We start from an 80-residue minibinder with three helices, set against a DUF3052 domain-containing protein from the TACK group.

The target sequence: MQHVEAAPLHQKLGIRSGYTVSLVGAPPGFRQTLGELPENVVLRDGVRSQSNLTLWFARSRTELEERLQRMKVFSKNAGLWIIWPKQTSKLQTDLGQPVVREAGIAAGMVDFKICSIDATWSGLRFTLREKPALPKPARQR

The starting design: SIEFDSPDEAAAYGYYLARDGGGVEEAFEELVRLAMHNMFEDVDDEDDPDAPTPEQRREEEREFREVLREMFDEYLEAYQ

A model of the two together, with the target as the first chain:
């Protein structure tokens, strides 16, 4: 049996050195799931202004619809991961990728990355559509 | 691999490819290729019941491509 090395979860999520990361509704043990993090990363529970990245664990369509505009506002200049339970998990959910994607787009955001977080959770990363600016060159891994 | 933190970064990359002597449509196709790679590289879902159907995936990709086109065109207009 061969093992295939996967990228660390923090890399998949785009967590970088020096980031403040807001965890909203994270399950017990999620910090252990993240494992070792880049230097100077700060994890904060709850919705926080000035975070570089927000990880929002949403559990139902009702929750998604009721909170999305607020989560978008707090994630204005940052990435927003909307994370939902896989149907194979023990958590019952009426969420799935098409539902989450449609909601984020309807709120005026653009999705650009899908990630399997672990056996229980899937995620989709959104950002706000921005006016053009001459950017830095693309990052190399 | 080239990484993007947003679709805006991919569109800007395409703009630089076009400005630096590439064909405009070739630059767009390259930014799309890179953005699609970034979108799907960490999916582990071949048998995932949460995954979209093939028809849904094609529609998602078409819509994402349209957004990339809009952003790319905005860069071309802004920095002629």
């Amino acid at each position: 049996m061969q093992h295939v090395e996967a990228a660390p979860l923090h890399q998949k999520l785009g967590i970088r050195s020096g980031y403040t990361v807001s965890l909203v509704g994270a399950p017990p043990g999620f910090r252990q799931t993240l494992g070792e993090l880049p230097e100077n990363v700060v994890l904060r529970d709850g919705v926080r202004s000035q975070s570089n990245l927000t990880l929002w664990f949403a559990r139902s369509r009702t929750e998604l619809e009721e909170r999305l505009q607020r989560m978008k506002v707090f994630s204005k200049n940052a990435g927003l991961w909307i994370i939902w339970p896989k149907q194979t998990s023990k958590l019952q959910t009426d969420l799935g990728q098409p539902v989450v994607r449609e909601a984020g787009i309807a709120a005026g955001m653009v999705d650009f990355k899908i990630c399997s977080i672990d056996a229980t959770w899937s995620g989709l990363r959104f950002t706000l559509r921005e006016k053009p600016a001459l950017p830095k060159p693309a990052r190399q891994r | 691999s080239i990484e993007f933190d947003s679709p805006d970064e991919a569109a800007a990359y395409g703009y630089y490819l076009a400005r630096d002597g590439g064909g405009v449509e070739e630059a767009f196709e390259e930014l799309v290729r890179l953005a699609m790679h970034n979108m799907f590289e960490d999916v582990d879902d071949e048998d995932d019941p949460d995954a979209p159907t093939p028809e849904q995936r094609r529609e998602e990709e078409r819509e994402f491509r349209e957004v990339l086109r809009e952003m790319f065109d905005e860069y071309l207009e802004a920095y002629q």

Every structure and outcome here is a model's prediction, and none has been checked by experiment.

The binder's acidic E3, D5 and E9 face the target's R16, R139 and R141. Its M39, in helix 2, and D42, in the following loop, form backbone hydrogen bonds with a target strand at I114 and S116. Helix 3 runs past the target's Q97, R101, F112 and V110 toward its proline-rich tail. Each step mutates the best design so far, which we call the parent sequence.

What happens with F4I/P7I/D42E? This is expected to hurt badly. In the parent sequence, F4 touches the target's A138, P7 rests on V110, F112 and T127, and D42 pairs with K113. The variant cannot be placed reliably on the target, so its contacts cannot tell us which mutation is responsible.

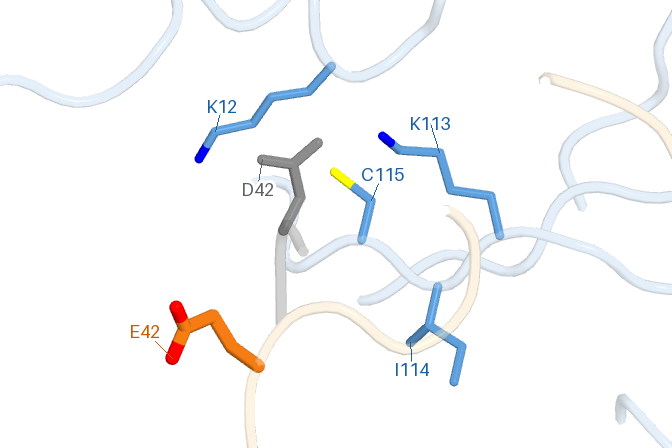
D42E, with the variant laid onto the earlier pose, shows the old side chain in gray, the new in orange, and target K12, K113, I114 and C115 in blue. In every panel, a dashed line is a polar contact in that particular model; the text goes by what most predictions agree on, which may be fewer bonds.

How about N38H/D44E/E60T? Little change is expected, and the parent sequence stays. H38 sits more closely against the target's F112 and K113, and E44 keeps the hydrogen bond to S116. In helix 3, the short T60 gives up a hydrogen bond to the target's Q97, so gains and losses may cancel.

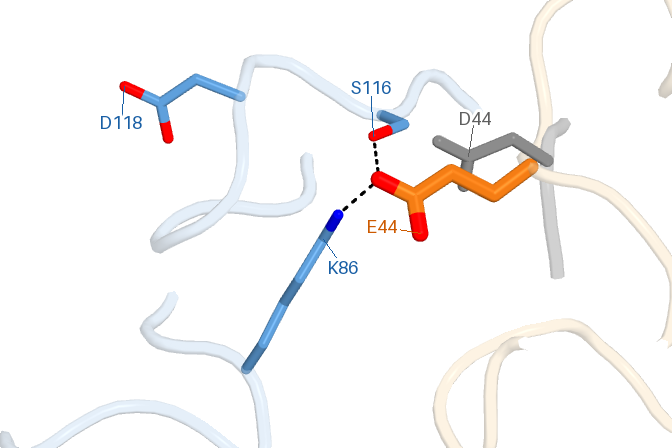
D44E is shown beside target K86, S116 and D118.

Does G21E/D42G/E60Y make a difference? It is expected to make hardly any, and is not kept. Binder position 21 has no lasting contact either way. G42 loses the salt bridge to the target's K113 but retains the backbone bond to S116, while Y60 trades a hydrogen bond with Q97 for one with the backbone of D111.

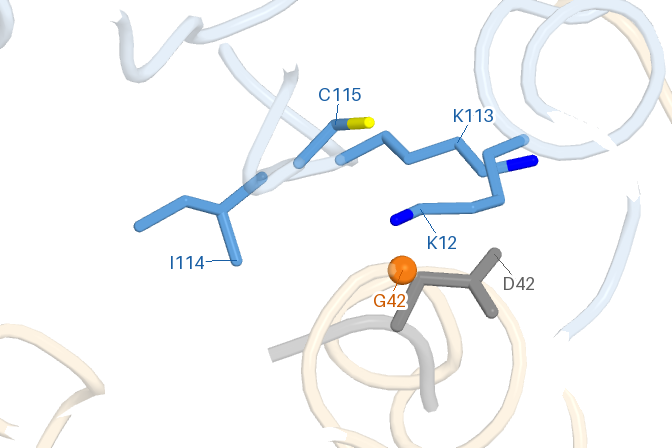
D42G appears with target K12, K113, I114 and C115.

What would you predict for S1G/P7A/G22M? This step is expected to help, and it becomes the parent sequence. G1 lets go of the target's R141, M22 makes no steady contact, and A7 in helix 1 only grazes the patch that proline covered. However, the binder's D5 gains a salt bridge to R125, and S6 settles against T127. Removing proline may let its neighbors adjust, though no mutation is tested alone.

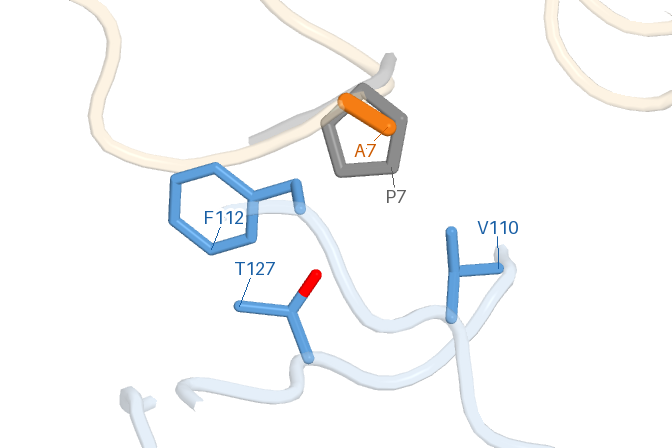
P7A is drawn against target V110, F112 and T127.

And E60W on its own? It is expected to help, so we carry it forward. Glutamate hydrogen bonded to the target's Q97 and lay against R101; tryptophan touches both and also reaches I114 and L124. Its broad ring probably covers a hydrophobic patch that glutamate could not. The binder's D48 also gains bonds to the target's K86 and S116.

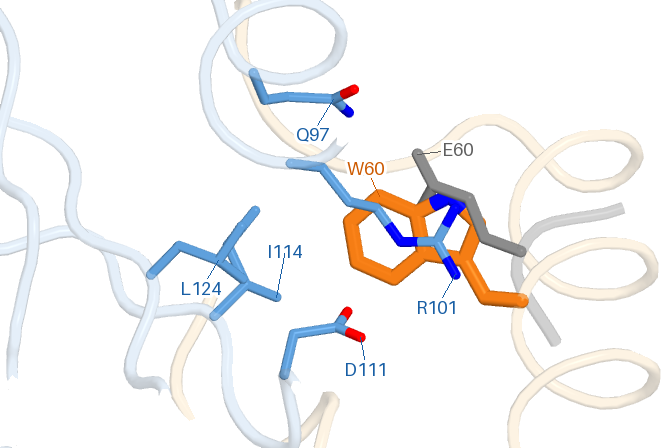
E60W is shown among target Q97, R101, D111, I114 and L124.

Where does D42E/E63M/V67Y take us? It is expected to hurt greatly, and is dropped. E42 keeps its backbone bond but loses salt bridges to the target's K113 and R141. In helix 3, M63 exchanges a salt bridge with R101 for contact with I105, and Y67 reaches R129 as well as V110. Any of these mutations could contribute.

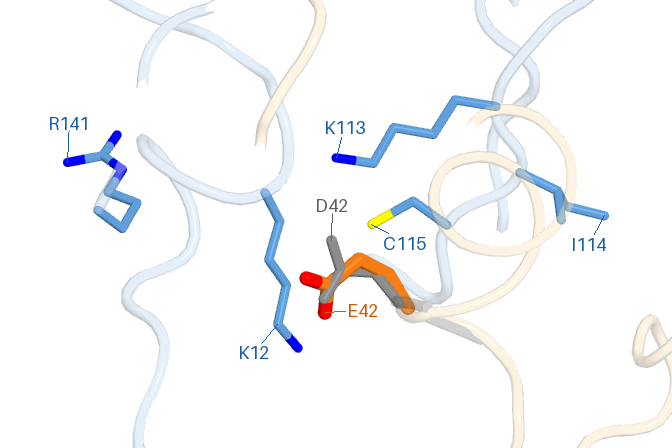
D42E is drawn with target K12, K113, I114, C115 and R141.

What does an added hydroxyl do in F64Y? It is expected neither to help nor to hurt, and the parent sequence stands. This helix 3 ring stays on the target's F112, slips away from V110 and finds no hydrogen bond across the interface.

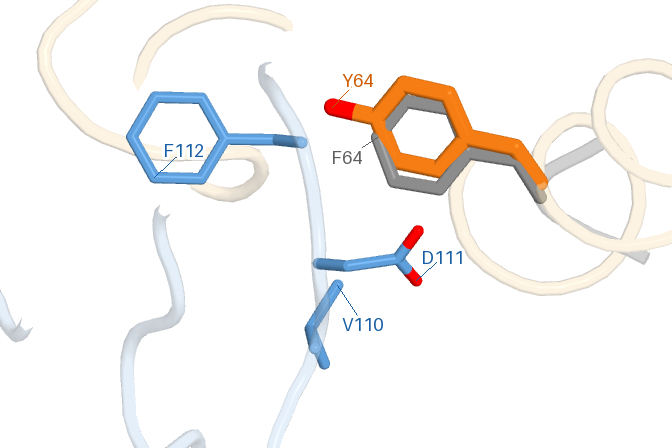
F64Y appears beside target V110, D111 and F112.

How does I2V/S6A/D42E fare? This combination is expected to hurt severely. Near the binder's N-terminus, V2 still only brushes the target's tail, and A6 still rests on T127. E42 again loses its salt bridges to K113 and R141, making it the likeliest culprit.

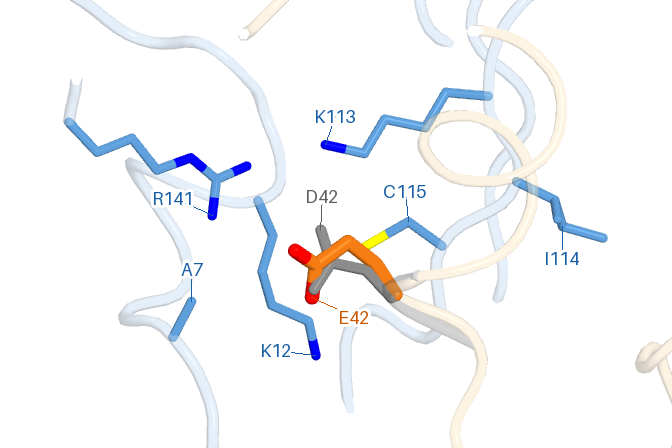
D42E is shown near target K12, K113, C115 and R141.

What if we alter the charges with D5Q/D42E/E63K? The step is expected to hurt a great deal. Q5 still hydrogen bonds to the target's R125 but gives up salt bridges with R16, R125 and R139. K63 cannot pair with the like-charged R101, and E42 loses the same partners as before. Poorer charge matching is a plausible cause.

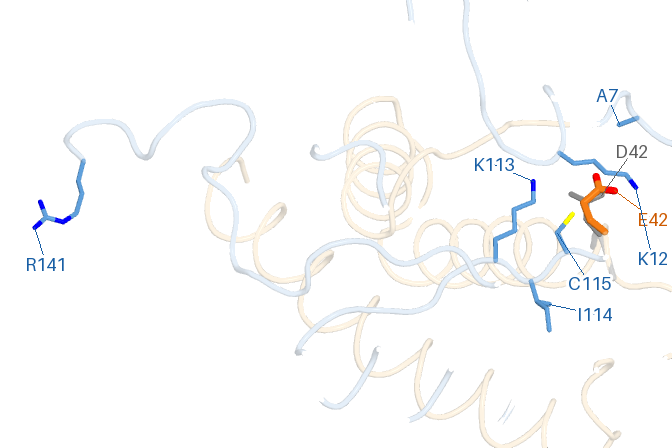
Target K12, K113, I114, C115 and R141 surround D42E.

What should we make of S6W/Y13N/D48K? It too is expected to hurt badly. In the parent sequence, S6 touches the target's T127, Y13 lies on A138, and D48 bonds to K86 and S116. Crowding at position 6 or a reversed charge beside K86 could matter, but the variant has no dependable pose in which to check.

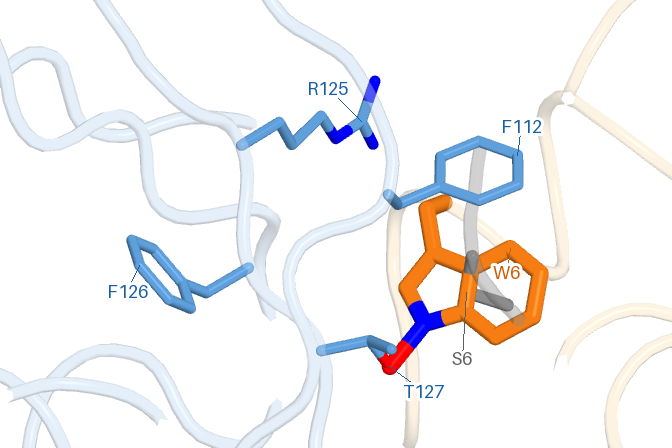
S6W is drawn with target F112, R125, F126 and T127.

What does trimming a side chain do in E63A? No real change is expected, so the parent sequence remains. Alanine loses the salt bridge to the target's R101, but the binder's E59, one helical turn away, takes it up and may compensate.

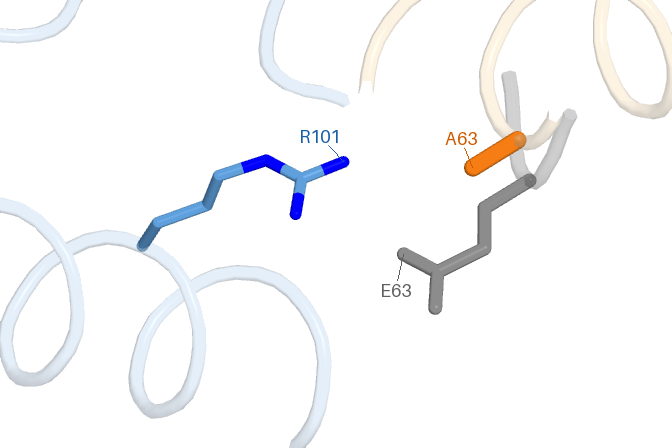
E63A is shown with target R101.

How does the design respond to A12I/D50Y/P52E? These mutations are expected to hurt substantially. I12 in helix 1 keeps its contact with the target's P135, but the binder loop before helix 3 changes. D50 hydrogen bonded to the target's W84, S122 and Q97, whereas Y50 holds only Q97, and E52 loses proline's contact with I114. The binder's D48 also loses its partners, suggesting that the loop's fit is disturbed.

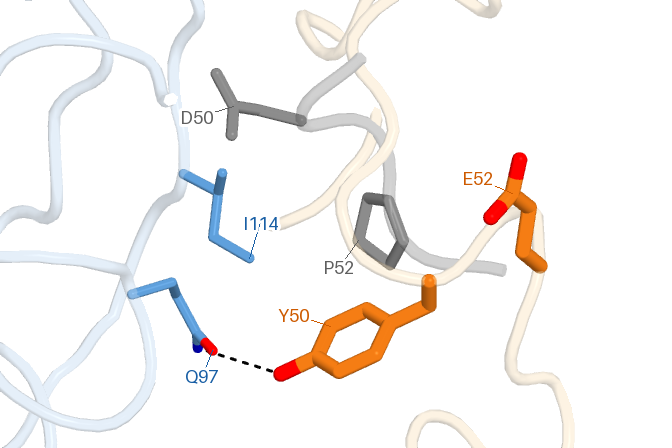
D50Y and P52E appear with target Q97 and I114, with the old binder laid onto the new pose.

What follows from I2F/E9P? The pair is expected to hurt. F2 finds no stable contact, and P9 loses the salt bridge to the target's R139. Backbone bonds from the binder's G1 and E3 to the target's tail also disappear. Proline may distort helix 1, although its effect is not separated from that of F2.

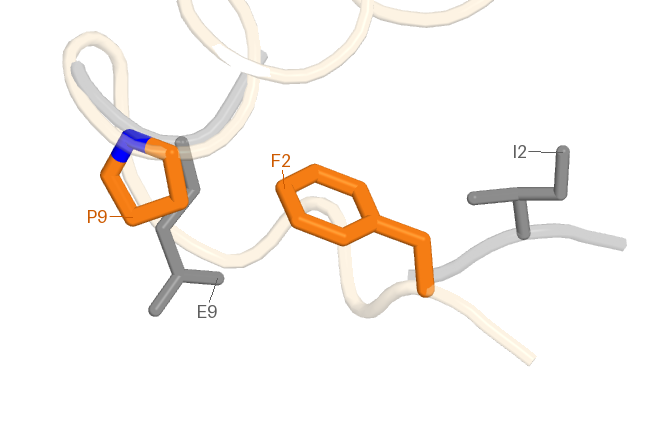
I2F and E9P are shown with the old binder laid onto the new pose.

Does I2P/M71W change the picture? The expected effect is about neutral, and neither mutation is kept here. In helix 3, W71 extends methionine's contact with the target's R129 to E130 and P132. P2 makes no steady contact, and the backbone bonds from the binder's G1 and E3 are lost again, perhaps offsetting a gain.

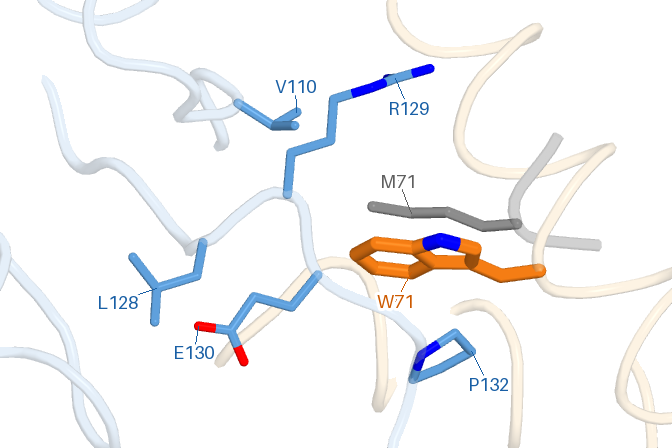
M71W is drawn among target V110, L128, R129, E130 and P132.

What about pairing F64Y/M71W? Together they are expected to help, and they join the parent sequence. Y64 keeps both the target's V110 and F112, while W71 spreads from R129 onto T127 and P132. Since F64Y alone was neutral, either the rings work together or I2P masked a benefit of tryptophan.

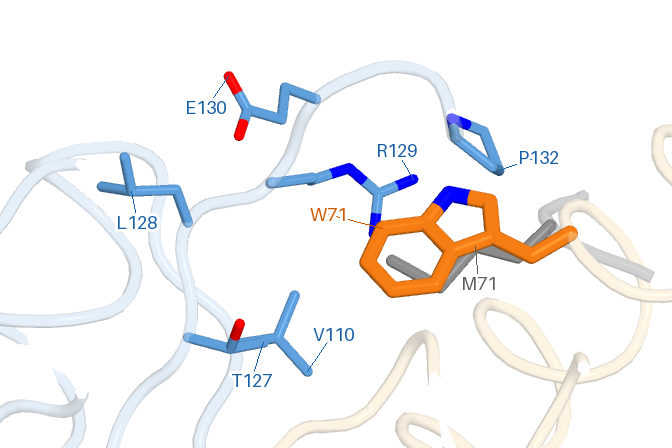
M71W appears with target V110, T127, R129 and P132.

What happens near the end of helix 3 with Y79K? It is expected to leave things much as they are, and is not adopted. Tyrosine lay against the target's L134 and P135, while lysine has no lasting partner, so this outer contact seems dispensable.

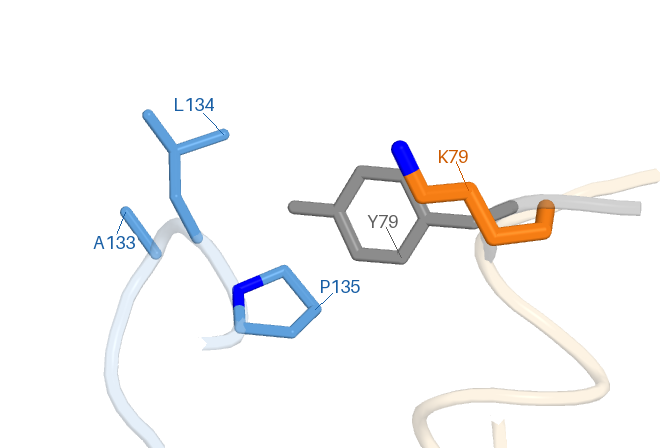
Y79K is shown beside target A133, L134 and P135.

And how would you call W60Q? It is expected to hurt, so tryptophan stays. Glutamine hydrogen bonds to the target's Q97 and D111 and still touches R101, but no longer reaches I114 or L124. Polar bonds apparently do not replace that hydrophobic packing.

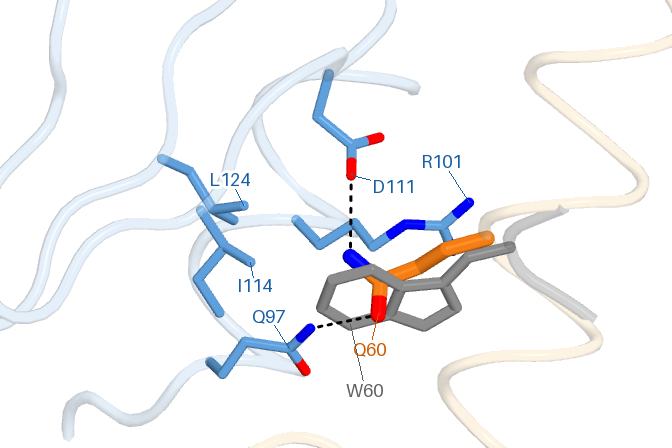
W60Q is drawn among target Q97, R101, D111, I114 and L124.

The best design overall carries S1G/P7A/G22M/E60W/F64Y/M71W. Together these mutations are expected to help greatly relative to the start, and the interface is predicted with confidence.

Its sequence: GIEFDSADEAAAYGYYLARDGMGVEEAFEELVRLAMHNMFEDVDDEDDPDAPTPEQRREWEREYREVLREWFDEYLEAYQ

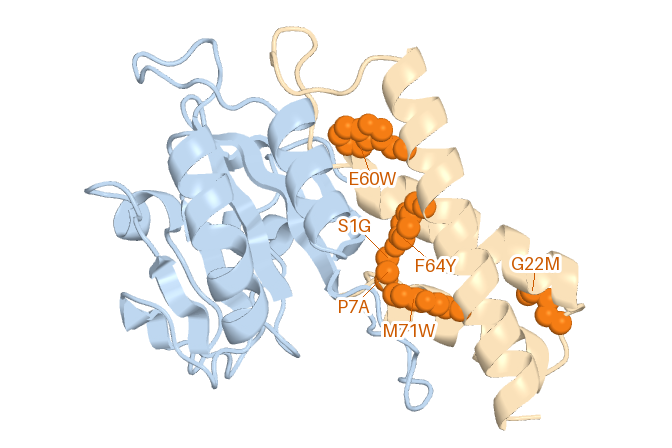
The whole final complex has the target in pale blue and the binder in pale orange, with side chains that differ from the start as orange spheres.

So what does this target want from a binder? The predictions favor large aromatic side chains along helix 3. The clearest case is W60, which reaches the target's I114 and L124 where glutamate, threonine, tyrosine and glutamine do not. Y64 and W71 are favored as a pair, covering the target from V110 and F112 to P132. Around them, the favored binder keeps backbone bonds from M39 and D42 to the target strand and from its N-terminus to the target's tail. It also keeps aspartates at D5, facing R16 and R125, at D48, facing K86, and at D50, facing W84 and S122. Alanine at binder position 7 belongs to a helpful combination, while positions 63 and 79 tolerate alanine and lysine, respectively.

The predictions argue against glutamate at binder position 42. It is never tested alone, but every step containing it fares far worse, and because a glycine variant is tolerated, extra length may matter more than the lost salt bridge. They also caution, again from combined mutations, against proline at position 9 and against removing the acids at positions 5, 48 and 50.